# Minibinder design against a bacterial VapC family toxin

The target is a bacterial VapC family toxin from a type II toxin-antitoxin system.

Target sequence: MKKYLLDTNTIIYALNKGFKFPNNEYLVSIITEIELFSYSNLTKKDEESLELALSKFQSIELTSNIKEETIKTRRKSKIKLPDSIIVATAIVQNATLVTSDKQLINSQIVETISLEQL

Starting binder sequence: GKSVREQLVDILREPEGPSLMLKRAEYNLDNKPDEHTLSDAENFLKEIKDPKERRALKRFIKLLKEEIASQ

The two are predicted to dock like this:
Amino acid sequence: MKKYLLDTNTIIYALNKGFKFPNNEYLVSIITEIELFSYSNLTKKDEESLELALSKFQSIELTSNIKEETIKTRRKSKIKLPDSIIVATAIVQNATLVTSDKQLINSQIVETISLEQL
Amino acid sequence: GKSVREQLVDILREPEGPSLMLKRAEYNLDNKPDEHTLSDAENFLKEIKDPKERRALKRFIKLLKEEIASQ
């Protein structure tokens, strides 16, 4: 069983497509949860869909180890803070990052796959 | 008529709400967009089928390009 961290856009894509996740361990950063629930004009239907989807994933807090790895990532790249936390979370958790973000893929800081490769 | 930004606000305020893809695009416009942010929005455009949302996202993409150019 493989361990995967889902970035914010991947969750949005999966919800849009009705994607059926194979049986693996799925993680999300607390930053992704904050982003998803903080959009202006979020409707009750949106909240219910997000809550259902996120209930299937393990939420990973911003721990001291992840903070330190985020700092290292930002020092060696031009990746913005939210994405740096997501990359760092994947590193600390030994997870493959599921993303379509070319900056993250091309950085090669962590192993990546696309949603379609799951 | 309404400005592009005002039209986008109206779409985001509709009773059923715009898709999370449109909400994400609006957030990115306000959070120092770059070429990677633009690429994300263009990828969202490939996935959206609803014509009204496609038109709105195309307008967001135009605003993203203008914002990036002004930096």

Every structure and binding outcome described here is a computational prediction, not a measurement.

## Helix 2 and the target surface around Y39

Versus the starting design, the R24→H, E26→K variant is probably the weaker binder. In the binder's helix 2, R24 packs against target T8, I12 and Y39, hydrogen bonds to N9 and forms a salt bridge with E35, while binder E26 only grazes target S40. The variant has no reliable docking, plausibly because histidine lacks arginine's reach and dependable charge. The starting design remains the incumbent, the best so far.

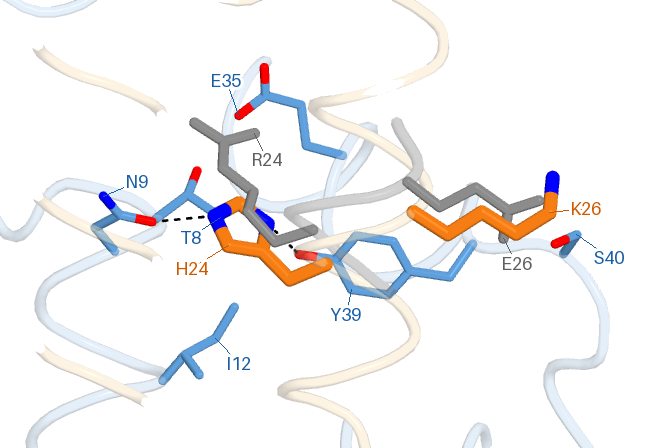
R24→H and E26→K near target N9, E35, Y39 and S40, with old side chains gray, new ones orange and target residues blue. In every panel, a dashed line is a polar contact in that particular model; the text goes by what most predictions agree on, which may be fewer bonds.

There is reason to expect that K23→E with E26→L makes binding weaker. Binder K23 lies against target Y39, N41 and L42 and pairs with D46. Glutamate would turn that attraction into repulsion, which may be why no convincing complex emerges.

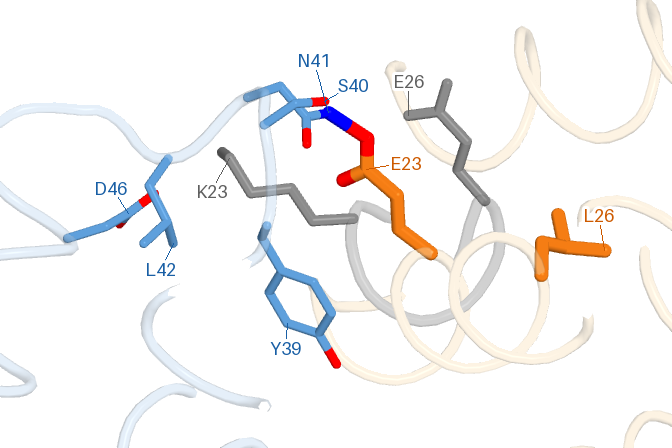
K23→E and E26→L beside target Y39, S40, N41, L42 and D46.

Incorporating E16→Q and R24→E is predicted to reduce affinity. Binder E16, in a loop, merely brushes target T43, so the likelier cause is position 24, where an acid would face target E35. The variant's placement is uncertain.

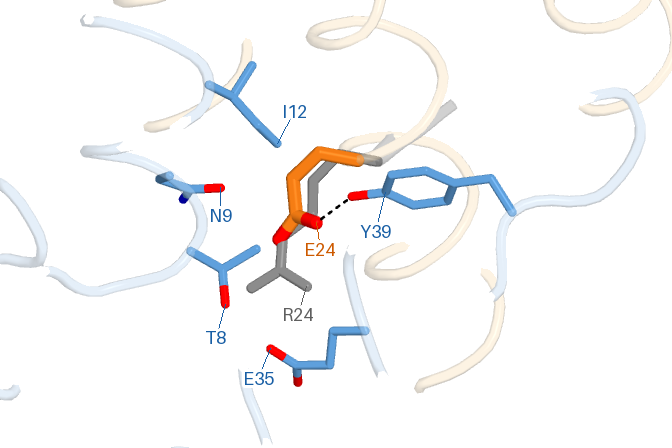
R24→E among target T8, N9, I12, E35 and Y39.

The R24→L, E26→P variant is predicted to be a weaker binder than the incumbent, and has no dependable pose. Leucine cannot reproduce arginine's polar bonds to target N9 and E35, and proline may distort helix 2. Either could be enough.

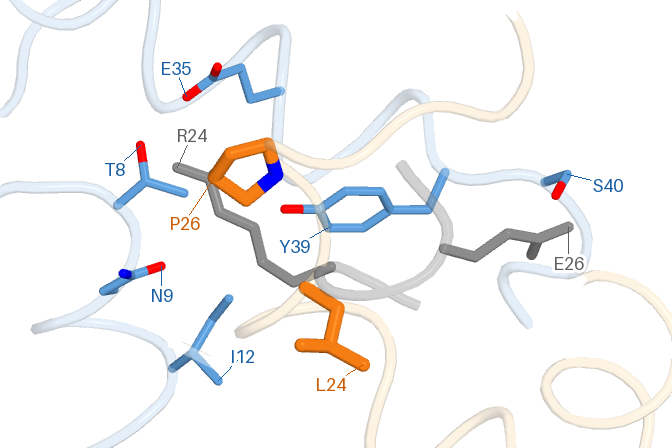
R24→L and E26→P laid onto the earlier design's pose, near target N9, I12, E35, Y39 and S40.

L12→N together with M21→Q is expected to weaken binding. Binder L12, in helix 1, rests on target N41, and binder M21, in helix 2, covers target I12, Y13 and N16. Polar amides would presumably supply less hydrophobic packing, and the variant finds no clear binding mode.

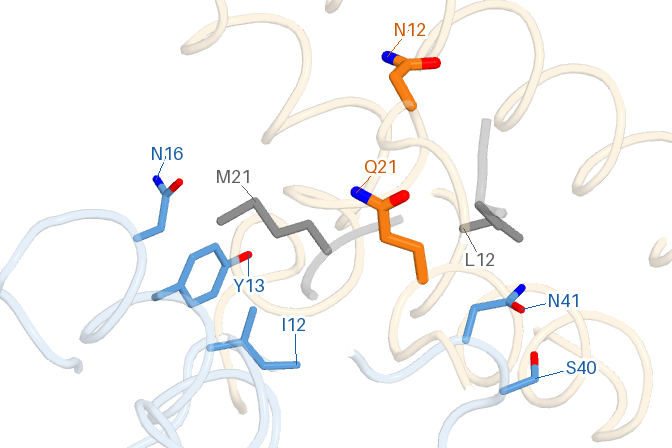
M21→Q and L12→N laid onto the earlier design's pose, near target I12, Y13, N16 and N41.

Introducing E16→L and R24→Q should lower predicted affinity. Glutamine can donate hydrogen bonds, but it is shorter than arginine and has no charge to offer target E35. With binder position 16 so peripheral, that seems the likelier reason for the unresolved docking.

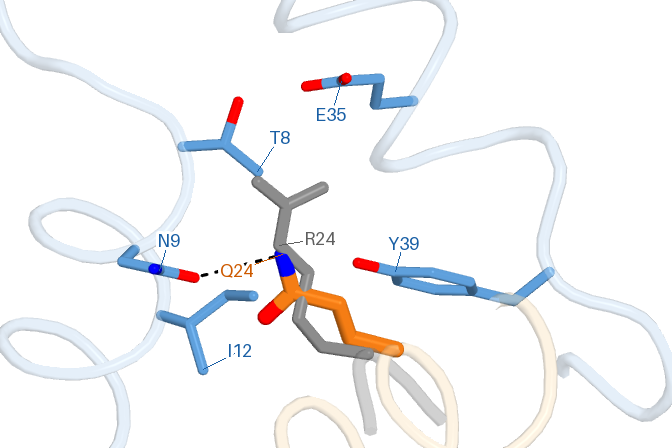
R24→Q facing target T8, N9, I12, E35 and Y39.

Against the incumbent, the R13→K, K23→E variant is probably the weaker binder. The helix 1 change is conservative, and binder R13 hardly reaches target N41. As in the earlier variant with binder E23, no trustworthy pose appears, which points to the charge reversal opposite target D46. None of the changes so far is carried forward.

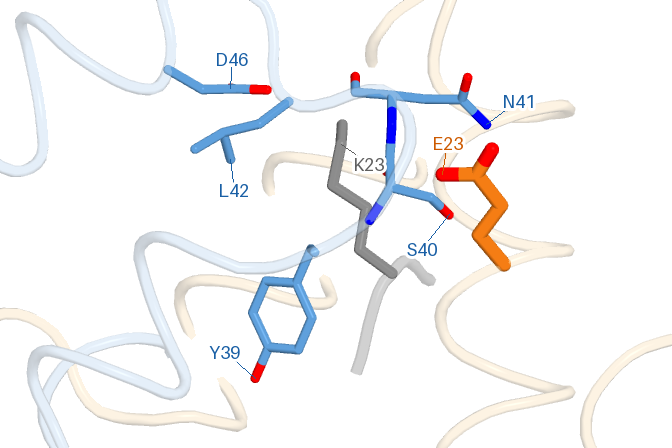
K23→E laid onto the earlier design's pose, beside target Y39, N41, L42 and D46.

## The target's Y13 patch and the edge at D101

There is reason to expect that M21→F with S39→D makes binding much stronger. Binder F21 covers the same target residues as methionine, I12, Y13 and N16, but a broad, rigid ring may fit them more snugly. In helix 3, binder S39 skims target K102, and D39 makes no consistent contact in this model.

Elsewhere, binder Y27 gains packing on target E35, while binder L20 leaves target L50 and the backbone hydrogen bond between binder K32 and target K80 disappears. This variant does not separate the two changes, and both enter the new incumbent.

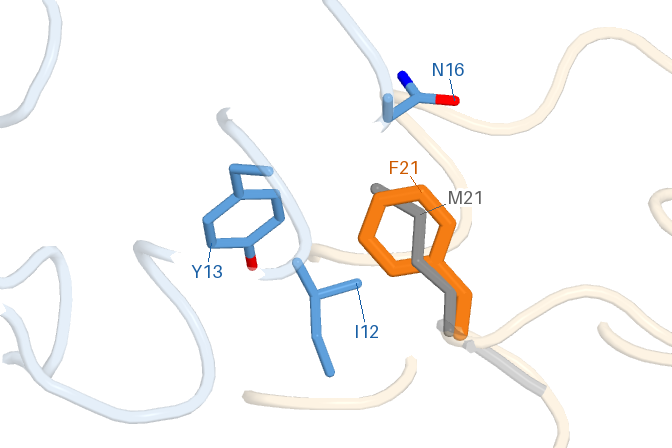
M21→F against target I12, Y13 and N16.

Incorporating P18→T and E47→I is predicted to leave affinity about the same. Binder E47, in helix 3, packs on target Y13 and forms a salt bridge with K17, and isoleucine keeps only the packing. The binder's loop position 18 loses a faint touch on target N41, while binder Y27 gains a hydrogen bond to target E35. The salt bridge appears dispensable, or its loss is offset. The incumbent stays.

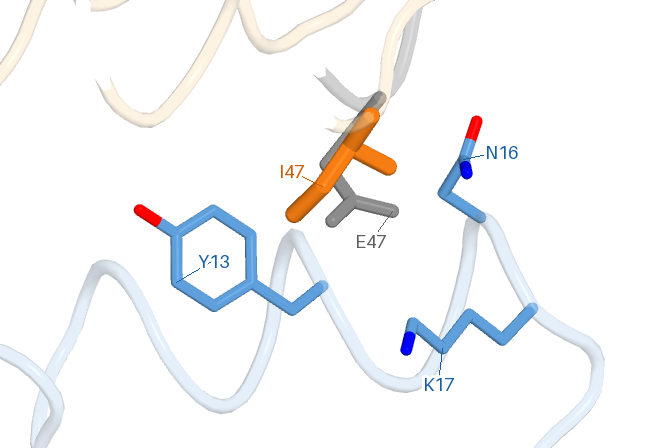
E47→I next to target Y13, N16 and K17.

Versus the incumbent, the H36→Q, K52→E variant is probably the stronger binder. In the incumbent's helix 3, H36 both packs on and hydrogen bonds to target D101, whereas Q36 only packs there. Binder position 52, in helix 4, has no lasting target contact with either side chain.

Binder L20 slips off target I12, and binder Y27 gains a hydrogen bond to target E35. That bond also appears in the previous variant without a net benefit, so the contacts do not explain the improvement. Both changes are carried forward.

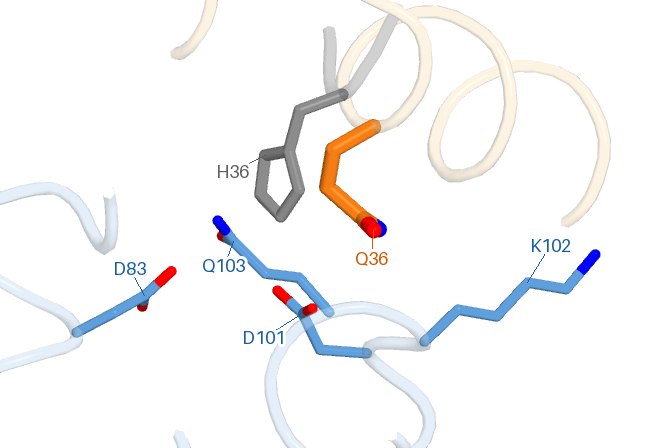
H36→Q near target D83, D101, K102 and Q103.

F44→Y with E47→Y is expected to make binding much weaker. In the incumbent's helix 3, F44 packs on target N9 and Y13, and E47 now only packs on Y13. An added hydroxyl at 44 and a bulky ring at 47 might crowd this patch, but with no credible docking the cause stays open. Neither change is kept.

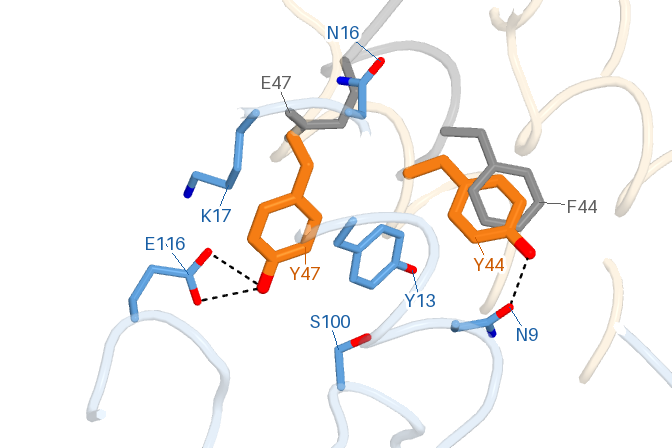
F44→Y and E47→Y near target N9, Y13, N16 and K17.

## The binding faces of helices 2 and 3

Incorporating L20→P and Q36→L is predicted to reduce affinity sharply. Binder L20, early in helix 2, packs on target Y39 and D46. Proline would shrink that contact and constrain the backbone, while leucine at 36 would put a nonpolar group beside target D101. The variant does not settle into a reliable complex.

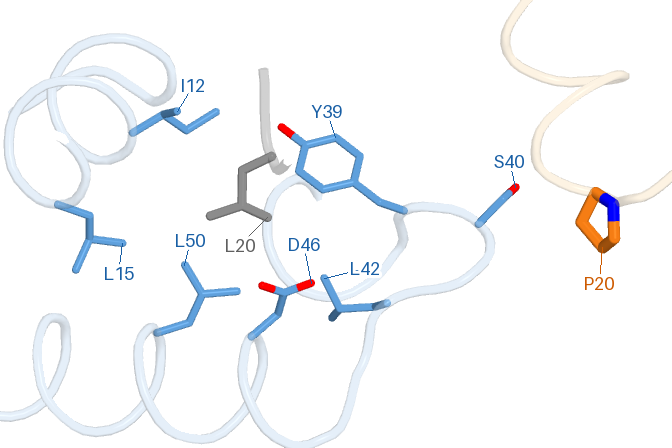
L20→P laid onto the earlier design's pose, near target I12, Y39, L42, D46 and L50.

The G17→E, F21→P variant is probably a far weaker binder than the incumbent, and its position on the target is unclear. Proline removes the ring that covers target I12, Y13 and N16 and may kink helix 2. Binder G17 has no regular target contact, although its loop could depend on glycine's flexibility.

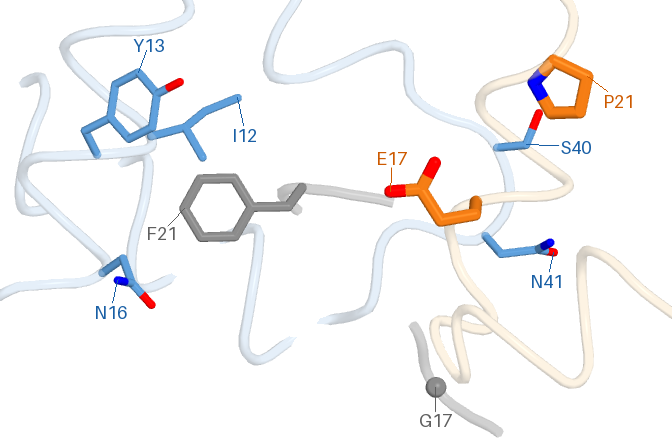
F21→P and G17→E laid onto the earlier design's pose, near target I12, Y13, N16 and N41.

There is reason to expect that E26→Q with E47→Q weakens binding greatly. Binder E26 scarcely meets target S40, and E47 packs on target Y13. The loss of a dependable pose after such mild changes is not explained by these contacts, especially as uncharged isoleucine is tolerated at 47 in an earlier variant.

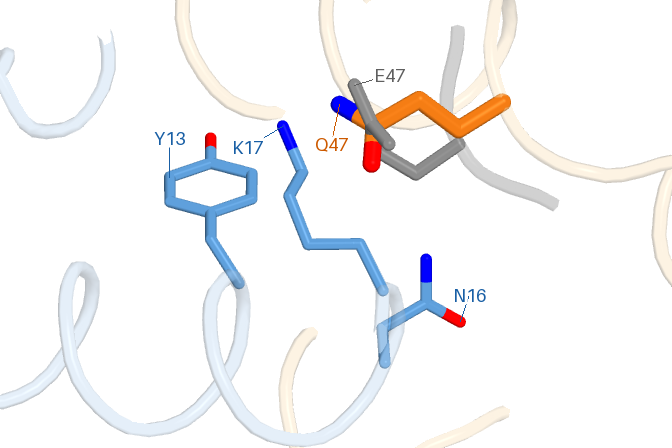
E47→Q laid onto the earlier design's pose, beside target Y13, N16 and K17.

Introducing Q36→A and E47→D should cut predicted affinity substantially. Both changes shorten helix 3 side chains, which could withdraw them from target D101 and Y13 respectively. No convincing docking remains to show which matters more.

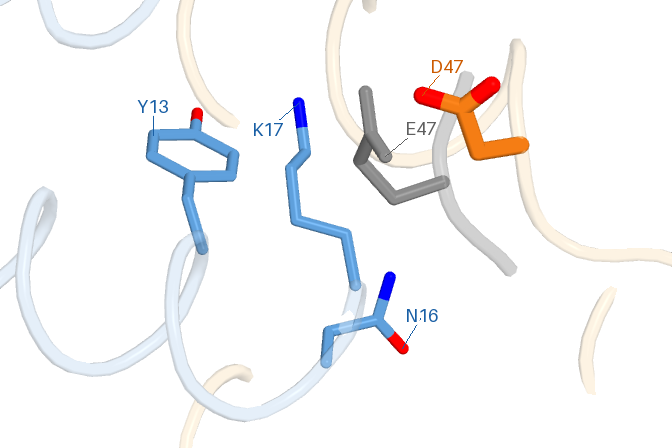
E47→D laid onto the earlier design's pose, beside target Y13, N16 and K17.

Versus the incumbent, the V4→T, F21→M variant is probably much the weaker binder. Binder position 4, in helix 1, stays clear of the interface, and the restored M21 still packs on target I12, Y13 and N16. However, binder Y27 loses both its packing and its hydrogen bond with target E35. Binder L20 returns to target I12 and L50, and binder K32 regains its backbone bond to target K80.

This largely reverses the shifts seen since F21 arrived, even though binder D39 is still present. The ring therefore seems to influence how the whole binder sits, although an effect of V4→T on the fold cannot be excluded.

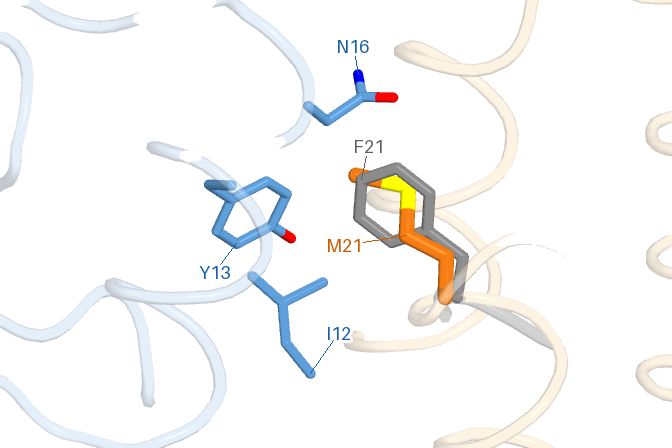
F21→M against target I12, Y13 and N16.

L20→K with Q36→M is expected to make binding much weaker, and yields no well-defined complex. Lysine could in principle pair with target D46, but it replaces leucine's compact packing there and on Y39, and adds a positive charge close to binder K23. Methionine also removes the polar amide beside target D101. Their separate effects are unknown.

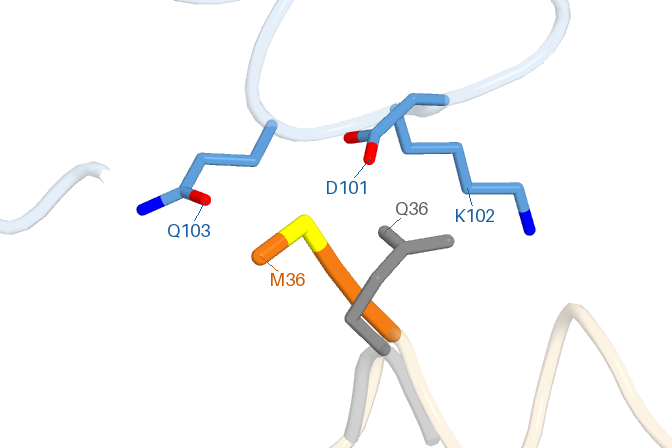
Q36→M laid onto the earlier design's pose, near target D101, K102 and Q103.

Incorporating R13→H and R24→F is predicted to reduce affinity severely. Binder R13 only brushes target S40 and N41, so suspicion falls on position 24. Phenylalanine offers packing surface but cannot replace arginine's bonds to target N9 and E35, and the variant has no reliable pose. The incumbent is unchanged.

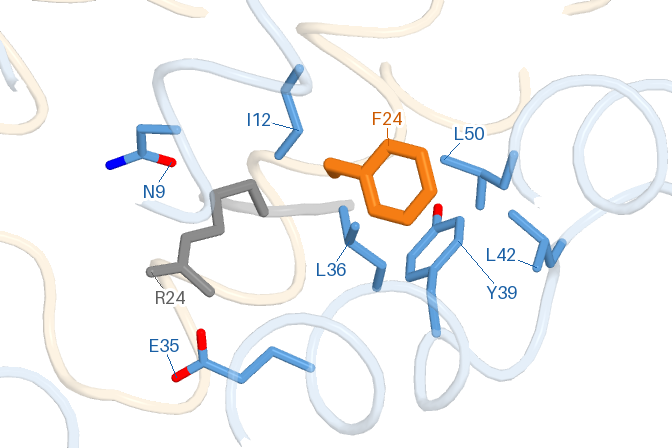
R24→F among target N9, I12, E35, L36 and Y39.

## The whole interface

The best design overall carries M21→F, H36→Q, S39→D and K52→E, and is predicted to bind far more strongly than the starting design.

Final binder sequence: GKSVREQLVDILREPEGPSLFLKRAEYNLDNKPDEQTLDDAENFLKEIKDPEERRALKRFIKLLKEEIASQ

Its modelled interface is well defined. Here binder D39 does form a salt bridge with target K102, and binder D34, in a loop, forms one with target K80.

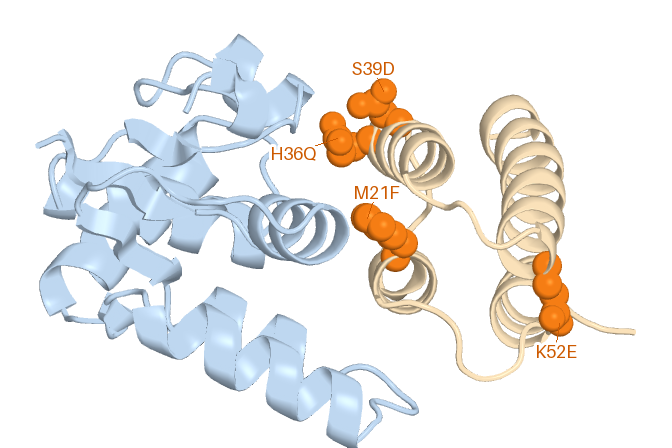
The final complex, with the target pale blue, the binder pale orange and side chains that differ from the start as orange spheres.

## What the target wants from a binder

The predictions favor a helix 2 that combines hydrophobic packing with positive charge. Binder R24 suits a site that calls for a long side chain able to pack on target T8, I12 and Y39 while bonding to N9 and E35. Binder K23 complements target D46, and phenylalanine at 21 is preferred to methionine over target I12, Y13 and N16. Alongside these, binder L20 packs on target Y39 and D46, and binder Y27 engages target E35 and Y39.

On helix 3, the favored design places F44 against target N9 and Y13, D40 within hydrogen bonding reach of N9, polar Q36 beside D101 and acidic D39 by K102. Binder position 47 appears to accept glutamate or isoleucine against target Y13.

The predictions argue against replacing binder R24, putting an acid at 23 or introducing proline into helix 2. Variants with nonpolar residues at 36, or with tyrosine, glutamine or aspartate at 47, also fare poorly. Because every variant carries a pair of changes, these preferences are inferences, best supported where a pattern recurs, as at binder positions 21, 23 and 24.